# Reading a nanobody interface with a DUF1844 protein

The starting design is a 123-residue nanobody modeled against a bacterial DUF1844 domain-containing protein. Its CDR1 and CDR2 loops rest mainly on the target's helices, while CDR3 spans a helix and the neighboring loops.

Target sequence: MFSKAEETASEDKSEDKKASSEDKTKKSDKSRKSEPRLPEINFPTFIFSLHSSVLMQLGLIEDPVSGKNMKNLPAAKQTIDILGMLEEKTRGNLTNEEENMLKNILYDLRIMYVKEKGI

Starting nanobody: EVQLVESGGGLVQPGGSLRLSCAASGFSLRYYNMSWVRQAPGKGLEWIGTIFPVNFLEYNPSLKSLVTISRDNSKNTLYLQMNSLRAEDTATYYCAASIYLLIDLPLLVKDYWGQGTTVTVSS

Structure prediction before any mutation:
């Protein structure tokens, strides 16, 4: 399980002024906004990372590092094909929730790809 | 620029219900992992739940029966419905948007936070 609003120990955690439990209070949002954190890894986390990559490659969200929307349709197609391969290779080994998540992600991304390609 | 603004907090009686809203601007929240997090006075942050793209939902197991997270993509707004409120639900409630970054390994998360809205449950 991920997405605990994790006051992950980043190298710059001193910017969080709440000293109570090293948790991520909102007293100083500079350190939290400027540094990405490491998530726990599980199957949904991995799939959503690929999903985000496709959205960036389709130009639908900004790359938070560069701040730019830059299309790369060949990369988007390749990443969608990787997700398709993962669906096939994991068949019979996912929870119902994971299976539905991946199915719905692929459906949405394939439609978005066709729209961005212009055909 | 990414902005998240929570609203709907206030004073509520024990046993009552409250719906919080989080209005997003500068991005389409449909594409982001959207979370609710709360902080009771003098306590650490407590994750409530996250709604992912395609409506994949995860909740804090200890809160799952008391809360419902939803969103309205046409209004670019995230919601938290809370029921059967108790004094211990008094907290500042934050919404957060996050995305996973697959730039180079390792995988990273980038988070954006709202300012919070305060809920007080008192008799």
């Amino acid at each position: 399980m991920f997405s605990k609003a994790e006051e992950t120990a980043s190298e710059d955690k001193s910017e969080d002024k709440k000293a109570s439990s090293e948790d991520k209070t909102k007293k100083s949002d500079k350190s939290r906004k400027s540094e990405p954190r490491l998530p726990e890894i599980n199957f949904p986390t991995f799939i959503f990372s690929l999903h985000s990559s496709v959205l960036m490659q389709l130009g639908l969200i900004e790359d938070p590092v560069s701040g730019k929307n830059m299309k790369n349709l060949p990369a988007a197609k390749q990443t969608i094909d990787i997700l398709g391969m993962l669906e096939e290779k994991t068949r019979g080994n996912l929870t119902n929730e994971e299976e539905n998540m991946l199915k719905n992600i692929l459906y949405d991304l394939r439609i978005m790809y066709v729209k961005e390609k212009g055909i | 620029e990414v902005q998240l603004v929570e609203s709907g907090g206030g004073l509520v009686q024990p046993g009552g219900s409250l719906r919080l809203s989080c209005a997003a601007s500068g991005f389409s929240l449909r594409y982001y992992n959207m979370s609710w997090v709360r902080q009771a006075p003098g306590k650490g942050l407590e994750w409530i739940g996250t709604i992912f793209p395609v409506n994949f939902l995860e909740y804090n197991p200890s809160l799952k029966s008391l809360v419902t997270i939803s969103r309205d993509n046409s209004k670019n707004t995230l919601y938290l419905q809370m029921n059967s409120l108790r004094a211990e639900d008094t907290a500042t409630y934050y919404c957060a948007a996050s995305i996973y970054l697959l730039i180079d390994l390792p995988l990273l998360v980038k988070d954006y936070w709202g300012q919070g809205t305060t809920v007080t449950v008192s008799s």

Numbering runs sequentially along each chain, not by an antibody scheme. Binder Phe52, Pro53 and Phe56 gather around target Phe48. In CDR3, Val109 makes a backbone hydrogen bond with target Arg37, and Asp111 forms a salt bridge to the same arginine.

All structures and binding effects here are computed estimates, untested by experiment. Each variant is compared with the template, the best design so far.

## 1. F56Y+L101F

Q: Binder Phe56 touches target Pro44, Phe48, Glu97 and Met101, while Leu101 meets target Pro36 and Pro64. Say we engineer in F56Y+L101F. Is the prediction gain, loss, or no real change?

A: Gain, and this becomes the template. Tyr56 keeps the same partners. Phe101 leaves Pro36 but adds target Ser52, Met56 and Ile61, and binder Tyr100 gains a backbone hydrogen bond to Ser52. The larger ring plausibly covers this mostly nonpolar patch better, though either replacement could contribute.

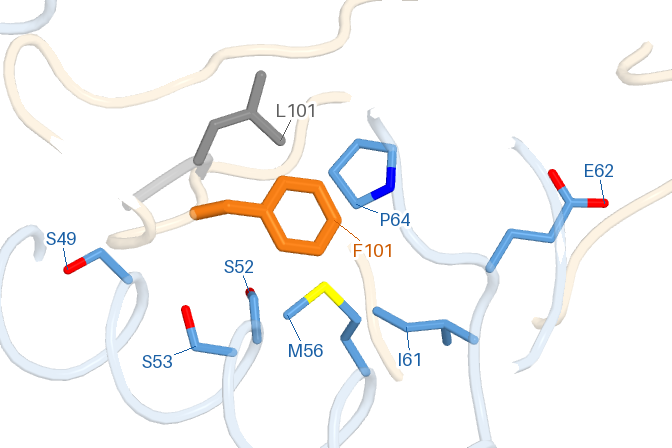
L101F, with the old side chain gray, the new one orange, and target residues including Met56, Ile61 and Pro64 blue. Throughout, dashed lines are the polar contacts of just the one model drawn; the text counts only contacts that most of the models share.

## 2. P53W+K110V

Q: Pro53 in CDR2 sits against target Phe48 and His51, and Lys110 in CDR3 against target Pro64. Does P53W+K110V gain or lose predicted affinity?

A: It loses heavily. No reliable bound arrangement emerges, so there are no contacts to interpret. Tryptophan may be too bulky for the proline's place.

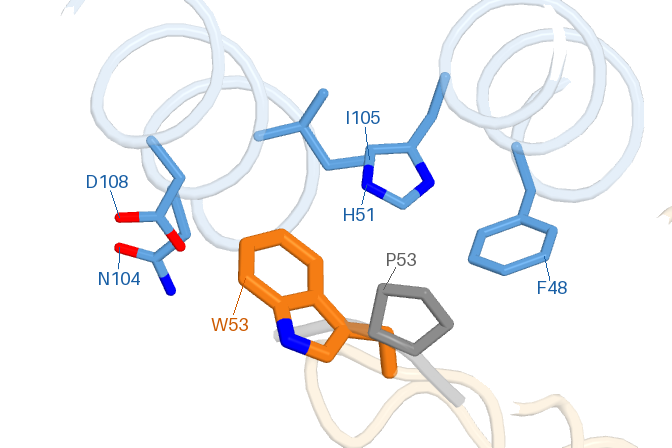
P53W with target Phe48, His51 and Ile105.

## 3. P53M+E58Y

Q: Binder Pro53 contacts target Phe48 and His51, while Glu58, also in CDR2, grazes target Pro44. Is P53M+E58Y expected to enhance or reduce affinity?

A: Expected to reduce it sharply, again without a trustworthy model of the complex. Losing proline is the common thread, which suggests that its compact, rigid ring helps shape CDR2.

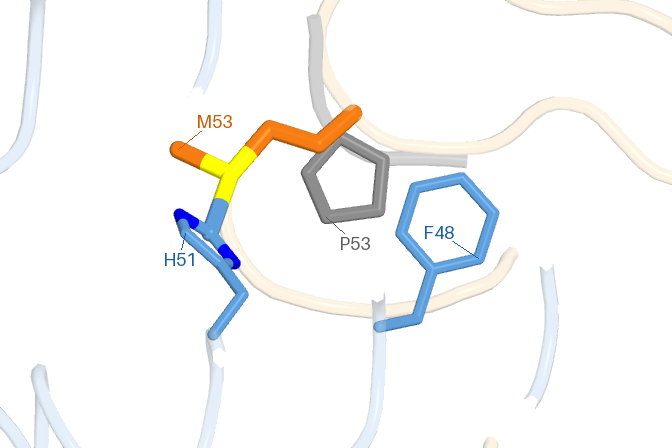
P53M with target Phe48 and His51.

## 4. E58W+S98W

Q: Binder Glu58 and Ser98 only brush target Pro44 and Arg37, respectively. How does E58W+S98W rate in the model: helps, hurts, or neutral?

A: Neutral, so the template stays. Trp58 reaches target Asn42 and Pro44, and Trp98 meets target Phe2 and Lys4. However, CDR3 loses backbone hydrogen bonds to target Ser52 and Ser53, which may cancel the added packing.

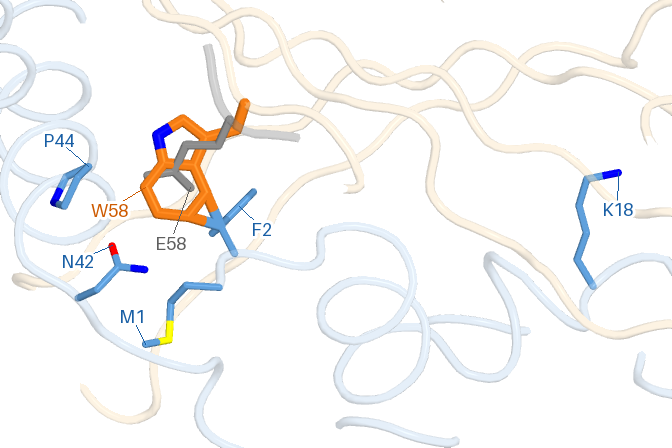
E58W with target residues including Asn42 and Pro44.

## 5. S35E+L108I

Q: Ser35 in CDR1 has no consistent partner, and Leu108 in CDR3 leans on target Pro64. Say we introduce S35E+L108I. Predicted gain, loss, or no real change?

A: No real change, and neither replacement is kept. Glu35 finds no partner either, while Ile108 retains Pro64, as one might expect from a similar hydrophobic side chain.

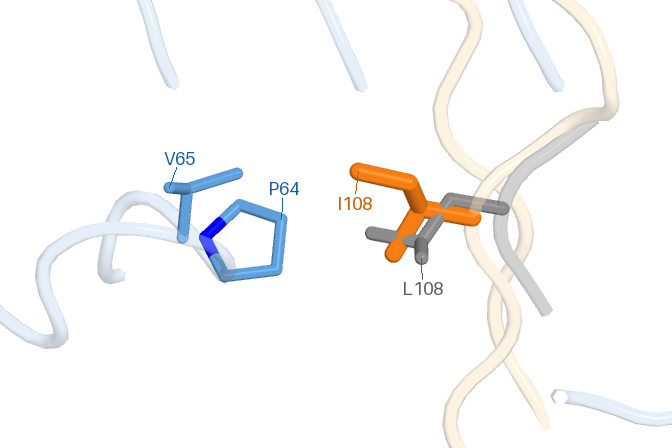
L108I with target Pro64 and Val65.

## 6. P106V+L107V

Q: In CDR3, Pro106 rests on target Leu38, and Leu107 on target Ile41 and Ser49. Does P106V+L107V gain or lose modeled affinity?

A: It gains, giving a new template. Val106 only skims Leu38, but Val107 keeps both partners and adds target Pro39. As the binder shifts, its Tyr100 reaches target Phe48, while Phe101 trades target Ser52 and Met56 for Pro36. A shorter branched side chain at 107 may seat the loop better, though removing the proline could also matter.

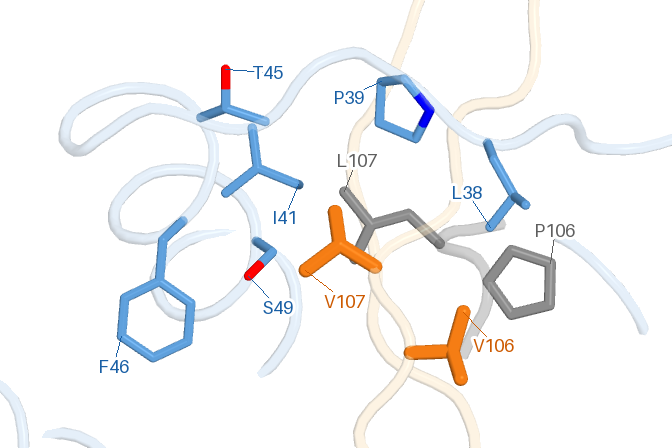
P106V+L107V with target Leu38, Pro39, Ile41 and Ser49.

## 7. P53K+D111N

Q: Binder Pro53 lies against target Phe48 and His51. Binder Asp111 has its salt bridge to target Arg37 and a backbone hydrogen bond to target Ser34. Should we expect P53K+D111N to enhance or reduce affinity?

A: Expect a reduction. Lys53 adds hydrogen bonds to target Phe48, His51 and Ser52, and Asn111 adds one to target Asp16. But the salt bridge disappears, and binder Tyr56 leaves target Pro44 and Phe48. The new bonds apparently cannot repay those losses.

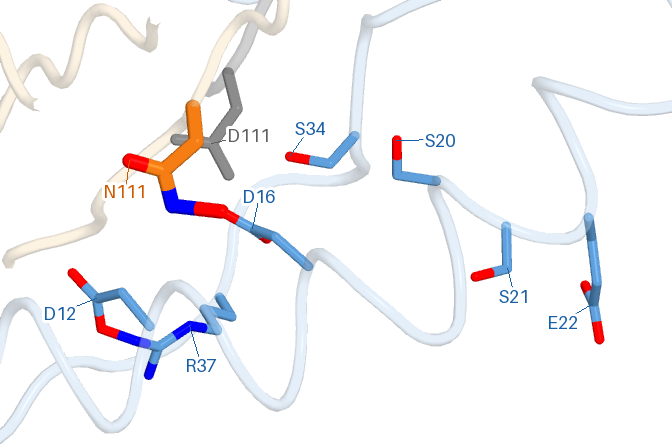
D111N with target Asp16, Ser34 and Arg37.

## 8. V107Y+K110E

Q: Binder Val107 nestles among target Pro39, Ile41 and Ser49, while Lys110 hydrogen-bonds to the backbone of target Pro64. Is V107Y+K110E predicted to help, hurt, or be neutral?

A: It hurts badly. Tyr107 keeps those neighbors and adds a backbone hydrogen bond with target Arg37, but binder Tyr100 loses target Phe48 and Ser49, perhaps through crowding. Glu110's carboxylate cannot donate the hydrogen bond that lysine supplies. Either replacement could be responsible.

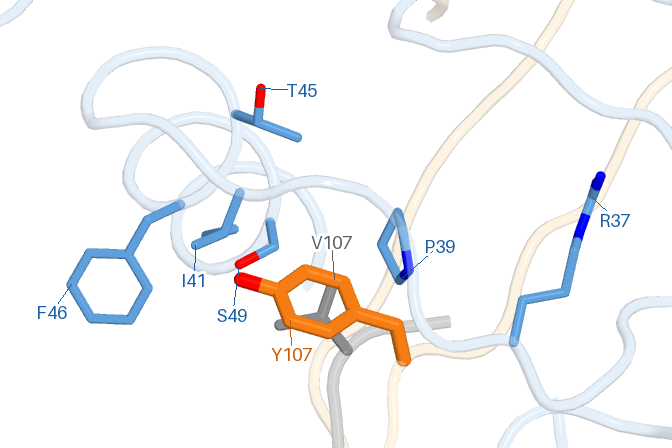
V107Y with target Arg37, Pro39, Ile41 and Ser49.

## 9. V54K+Y56M

Q: In CDR2, Val54 touches target Asn104 and Ile105, and Tyr56 spans target Pro44, Phe48, Glu97 and Met101. Say we build V54K+Y56M. Gain, loss, or no real change in computed binding?

A: Loss. Lys54 exchanges valine's contacts for a salt bridge with target Asp108, and Met56 holds only Met101. A charge pair seems a poor substitute for broad packing across these helices.

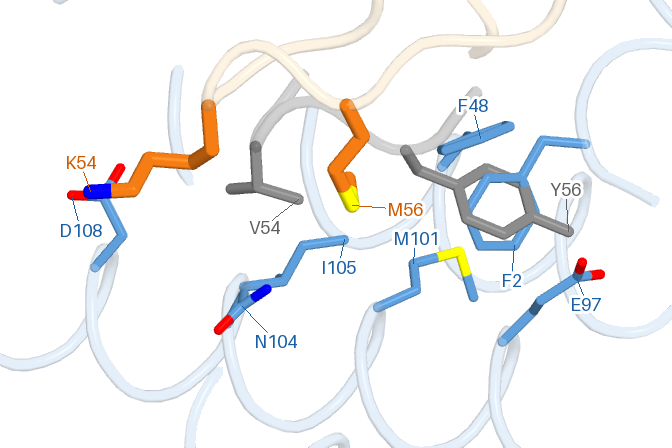
V54K+Y56M with target Phe48, Met101, Ile105 and Asp108.

## 10. N33G+I103E

Q: Asn33 in CDR1 makes no lasting contact, and Ile103 in CDR3 just grazes target Val65. Does N33G+I103E gain or lose predicted affinity?

A: It gains and becomes the template. Neither new residue adds a contact. The binder shifts, bringing Val54 onto target Met101 and Phe101 back onto target Met56, while Tyr31 leaves target Leu60. The effect may be indirect, since the local contacts do not explain it.

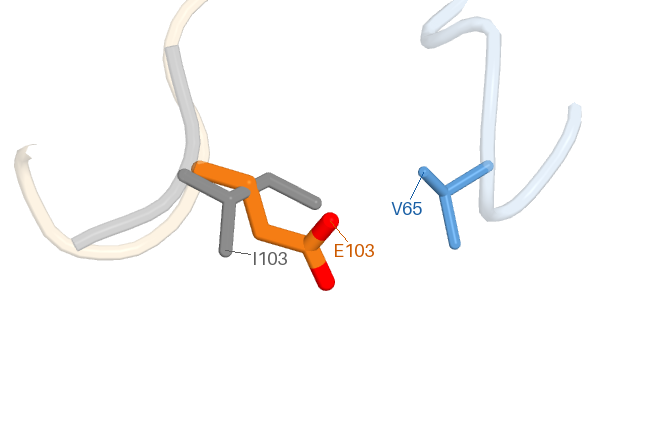
I103E with target Val65.

## 11. L102H+V107A

Q: In CDR3, Leu102 lightly touches target Ser49, Leu50 and Ser53, and Val107 contacts target Pro39, Ile41 and Ser49. Is L102H+V107A expected to be affinity-enhancing or affinity-reducing?

A: Expected to be reducing. His102 meets target Phe46 and hydrogen-bonds to Ser49, but Ala107 retains only Ile41. Alanine probably underfills a site that valine fits, although histidine may carry its own cost.

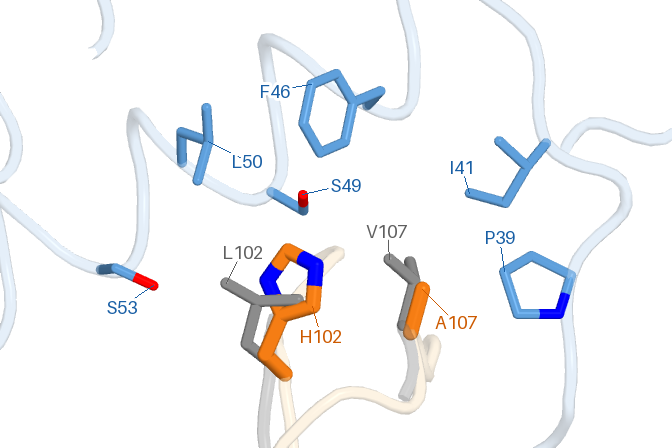
L102H+V107A with target Pro39, Ile41, Phe46 and Ser49.

## 12. Y31N+F52N

Q: Tyr31 in CDR1 covers target Leu55 and Ile61, and Phe52 in CDR2 meets target Phe2 and Phe48. Rate the modeled effect of Y31N+F52N: helps, hurts, or neutral?

A: Hurts, by a wide margin. Asn31 keeps only Leu55 and Asn52 only Phe48, while binder Tyr56 loses target Pro44, Phe48 and Met101. Small polar amides likely match these greasy surfaces poorly.

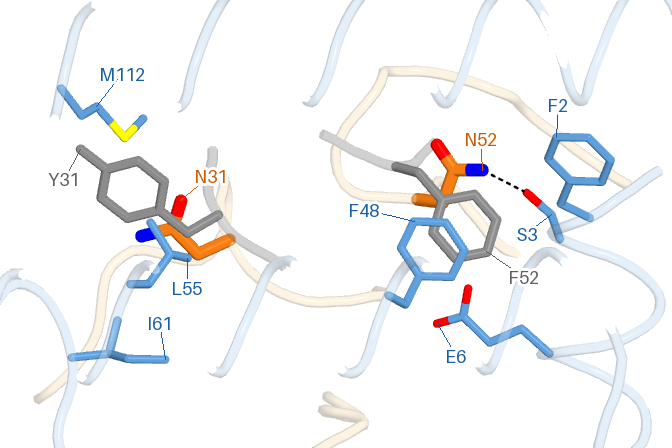
Y31N+F52N with target Phe2, Phe48, Leu55 and Ile61.

## 13. E103S+D111E

Q: Binder Glu103 brushes target Val65. Binder Asp111 bonds to target Ser34 and Arg37, close to the like charge of target Glu6. Say we make E103S+D111E. Predicted gain, loss, or no real change?

A: No real change, so the template stands. Ser103 has no stable contact, and Glu111 preserves both bonds while touching target Phe2. Either acidic side chain appears able to pair with Arg37.

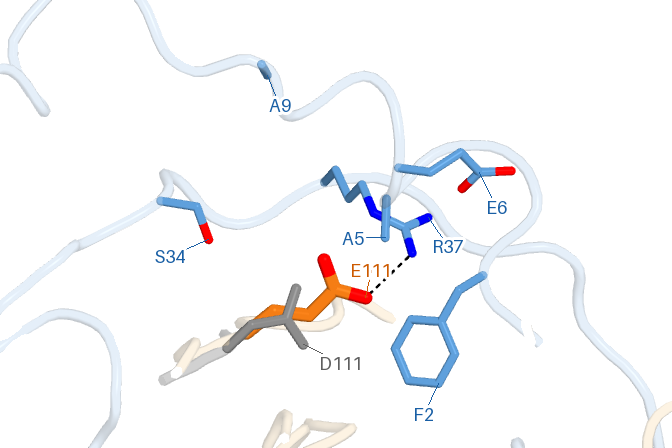
D111E with target Phe2, Glu6, Ser34 and Arg37.

## 14. P53L+K110V

Q: Binder Pro53 adjoins target Phe48 and His51, and Lys110 hydrogen-bonds to target Pro64. Does P53L+K110V gain or lose computed affinity?

A: It loses. Leu53 keeps proline's partners, but neighboring Val54 slips off target Ile105. Val110 touches target Lys33, Pro36 and Pro64 without the hydrogen bond. Altered CDR2 geometry, the missing bond, or both could account for the decline.

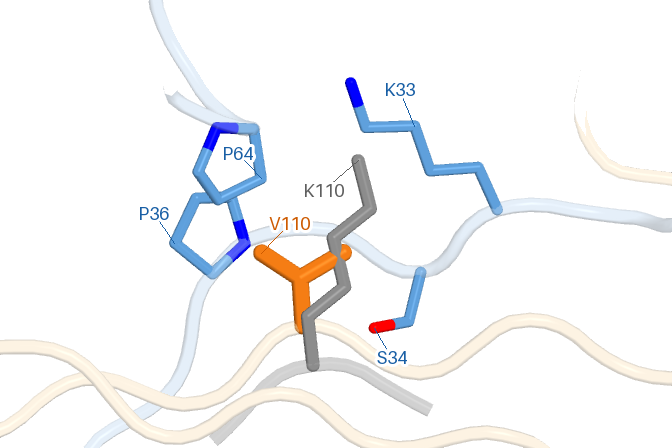
K110V with target Lys33, Pro36 and Pro64.

## 15. Y31F+F52N

Q: Binder Tyr31 rests on target Leu55 and Ile61, and Phe52 on target Phe2 and Phe48. Is Y31F+F52N expected to enhance or reduce affinity?

A: Expected to reduce it. Phe31 adds target Leu60 and Met112, but Asn52 loses Phe2, and binder Tyr56 sheds the same contacts as in variant 12, casting suspicion on F52N. The two variants differ only at position 31, so the milder loss here favors a ring over asparagine there.

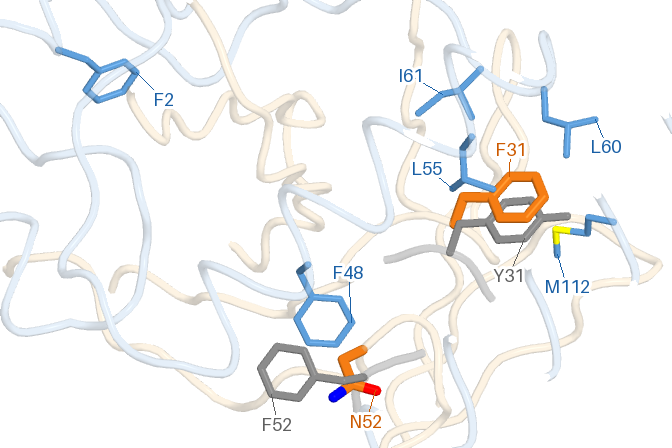
Y31F+F52N with target Phe2, Phe48, Leu55 and Ile61.

## What this target wants

The best design is variant 10, which carries N33G+F56Y+L101F+I103E+P106V+L107V. It is predicted to be far better than the start, with a confidently modeled interface.

Final nanobody: EVQLVESGGGLVQPGGSLRLSCAASGFSLRYYGMSWVRQAPGKGLEWIGTIFPVNYLEYNPSLKSLVTISRDNSKNTLYLQMNSLRAEDTATYYCAASIYFLEDLVVLVKDYWGQGTTVTVSS

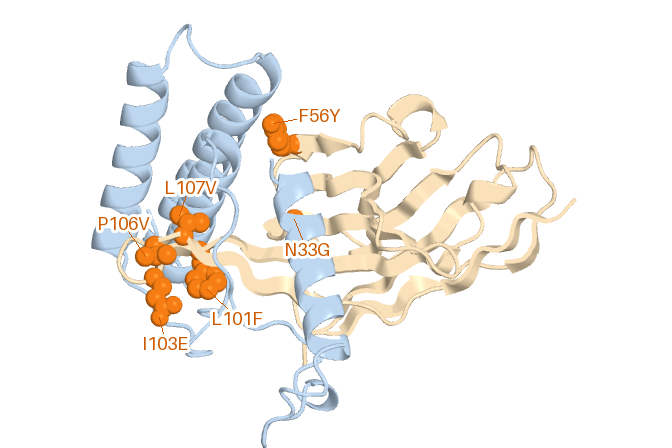
The final complex, with the target pale blue, the binder pale orange, and side chains that differ from the start as orange spheres.

Because replacements come in pairs, individual preferences are inferences. The predictions favor a largely hydrophobic cluster around target Phe48, built from binder Phe52, Pro53, Tyr56 and Tyr100. Alongside it, they favor a small nonpolar residue at binder position 54 and an aromatic ring at 31, facing target Leu55 and Ile61.

In CDR3, they favor phenylalanine at 101, against target Met56 and Pro64, and a valine-sized side chain at 107, against target Pro39 and Ile41. Polar anchors complete the interface: binder Val109's backbone and an acid at 111 engage target Arg37, while binder Lys110 donates a hydrogen bond to target Pro64. Binder positions 35, 58, 98, 103 and 108 look more tolerant.

The predictions argue against replacing binder Pro53, putting small polar residues at 31 or 52, going much larger or smaller at 107, and giving up the charges at 110 and 111. Extra contacts alone are a poor guide, since several variants add them while losing established ones and are predicted to bind no better, or worse.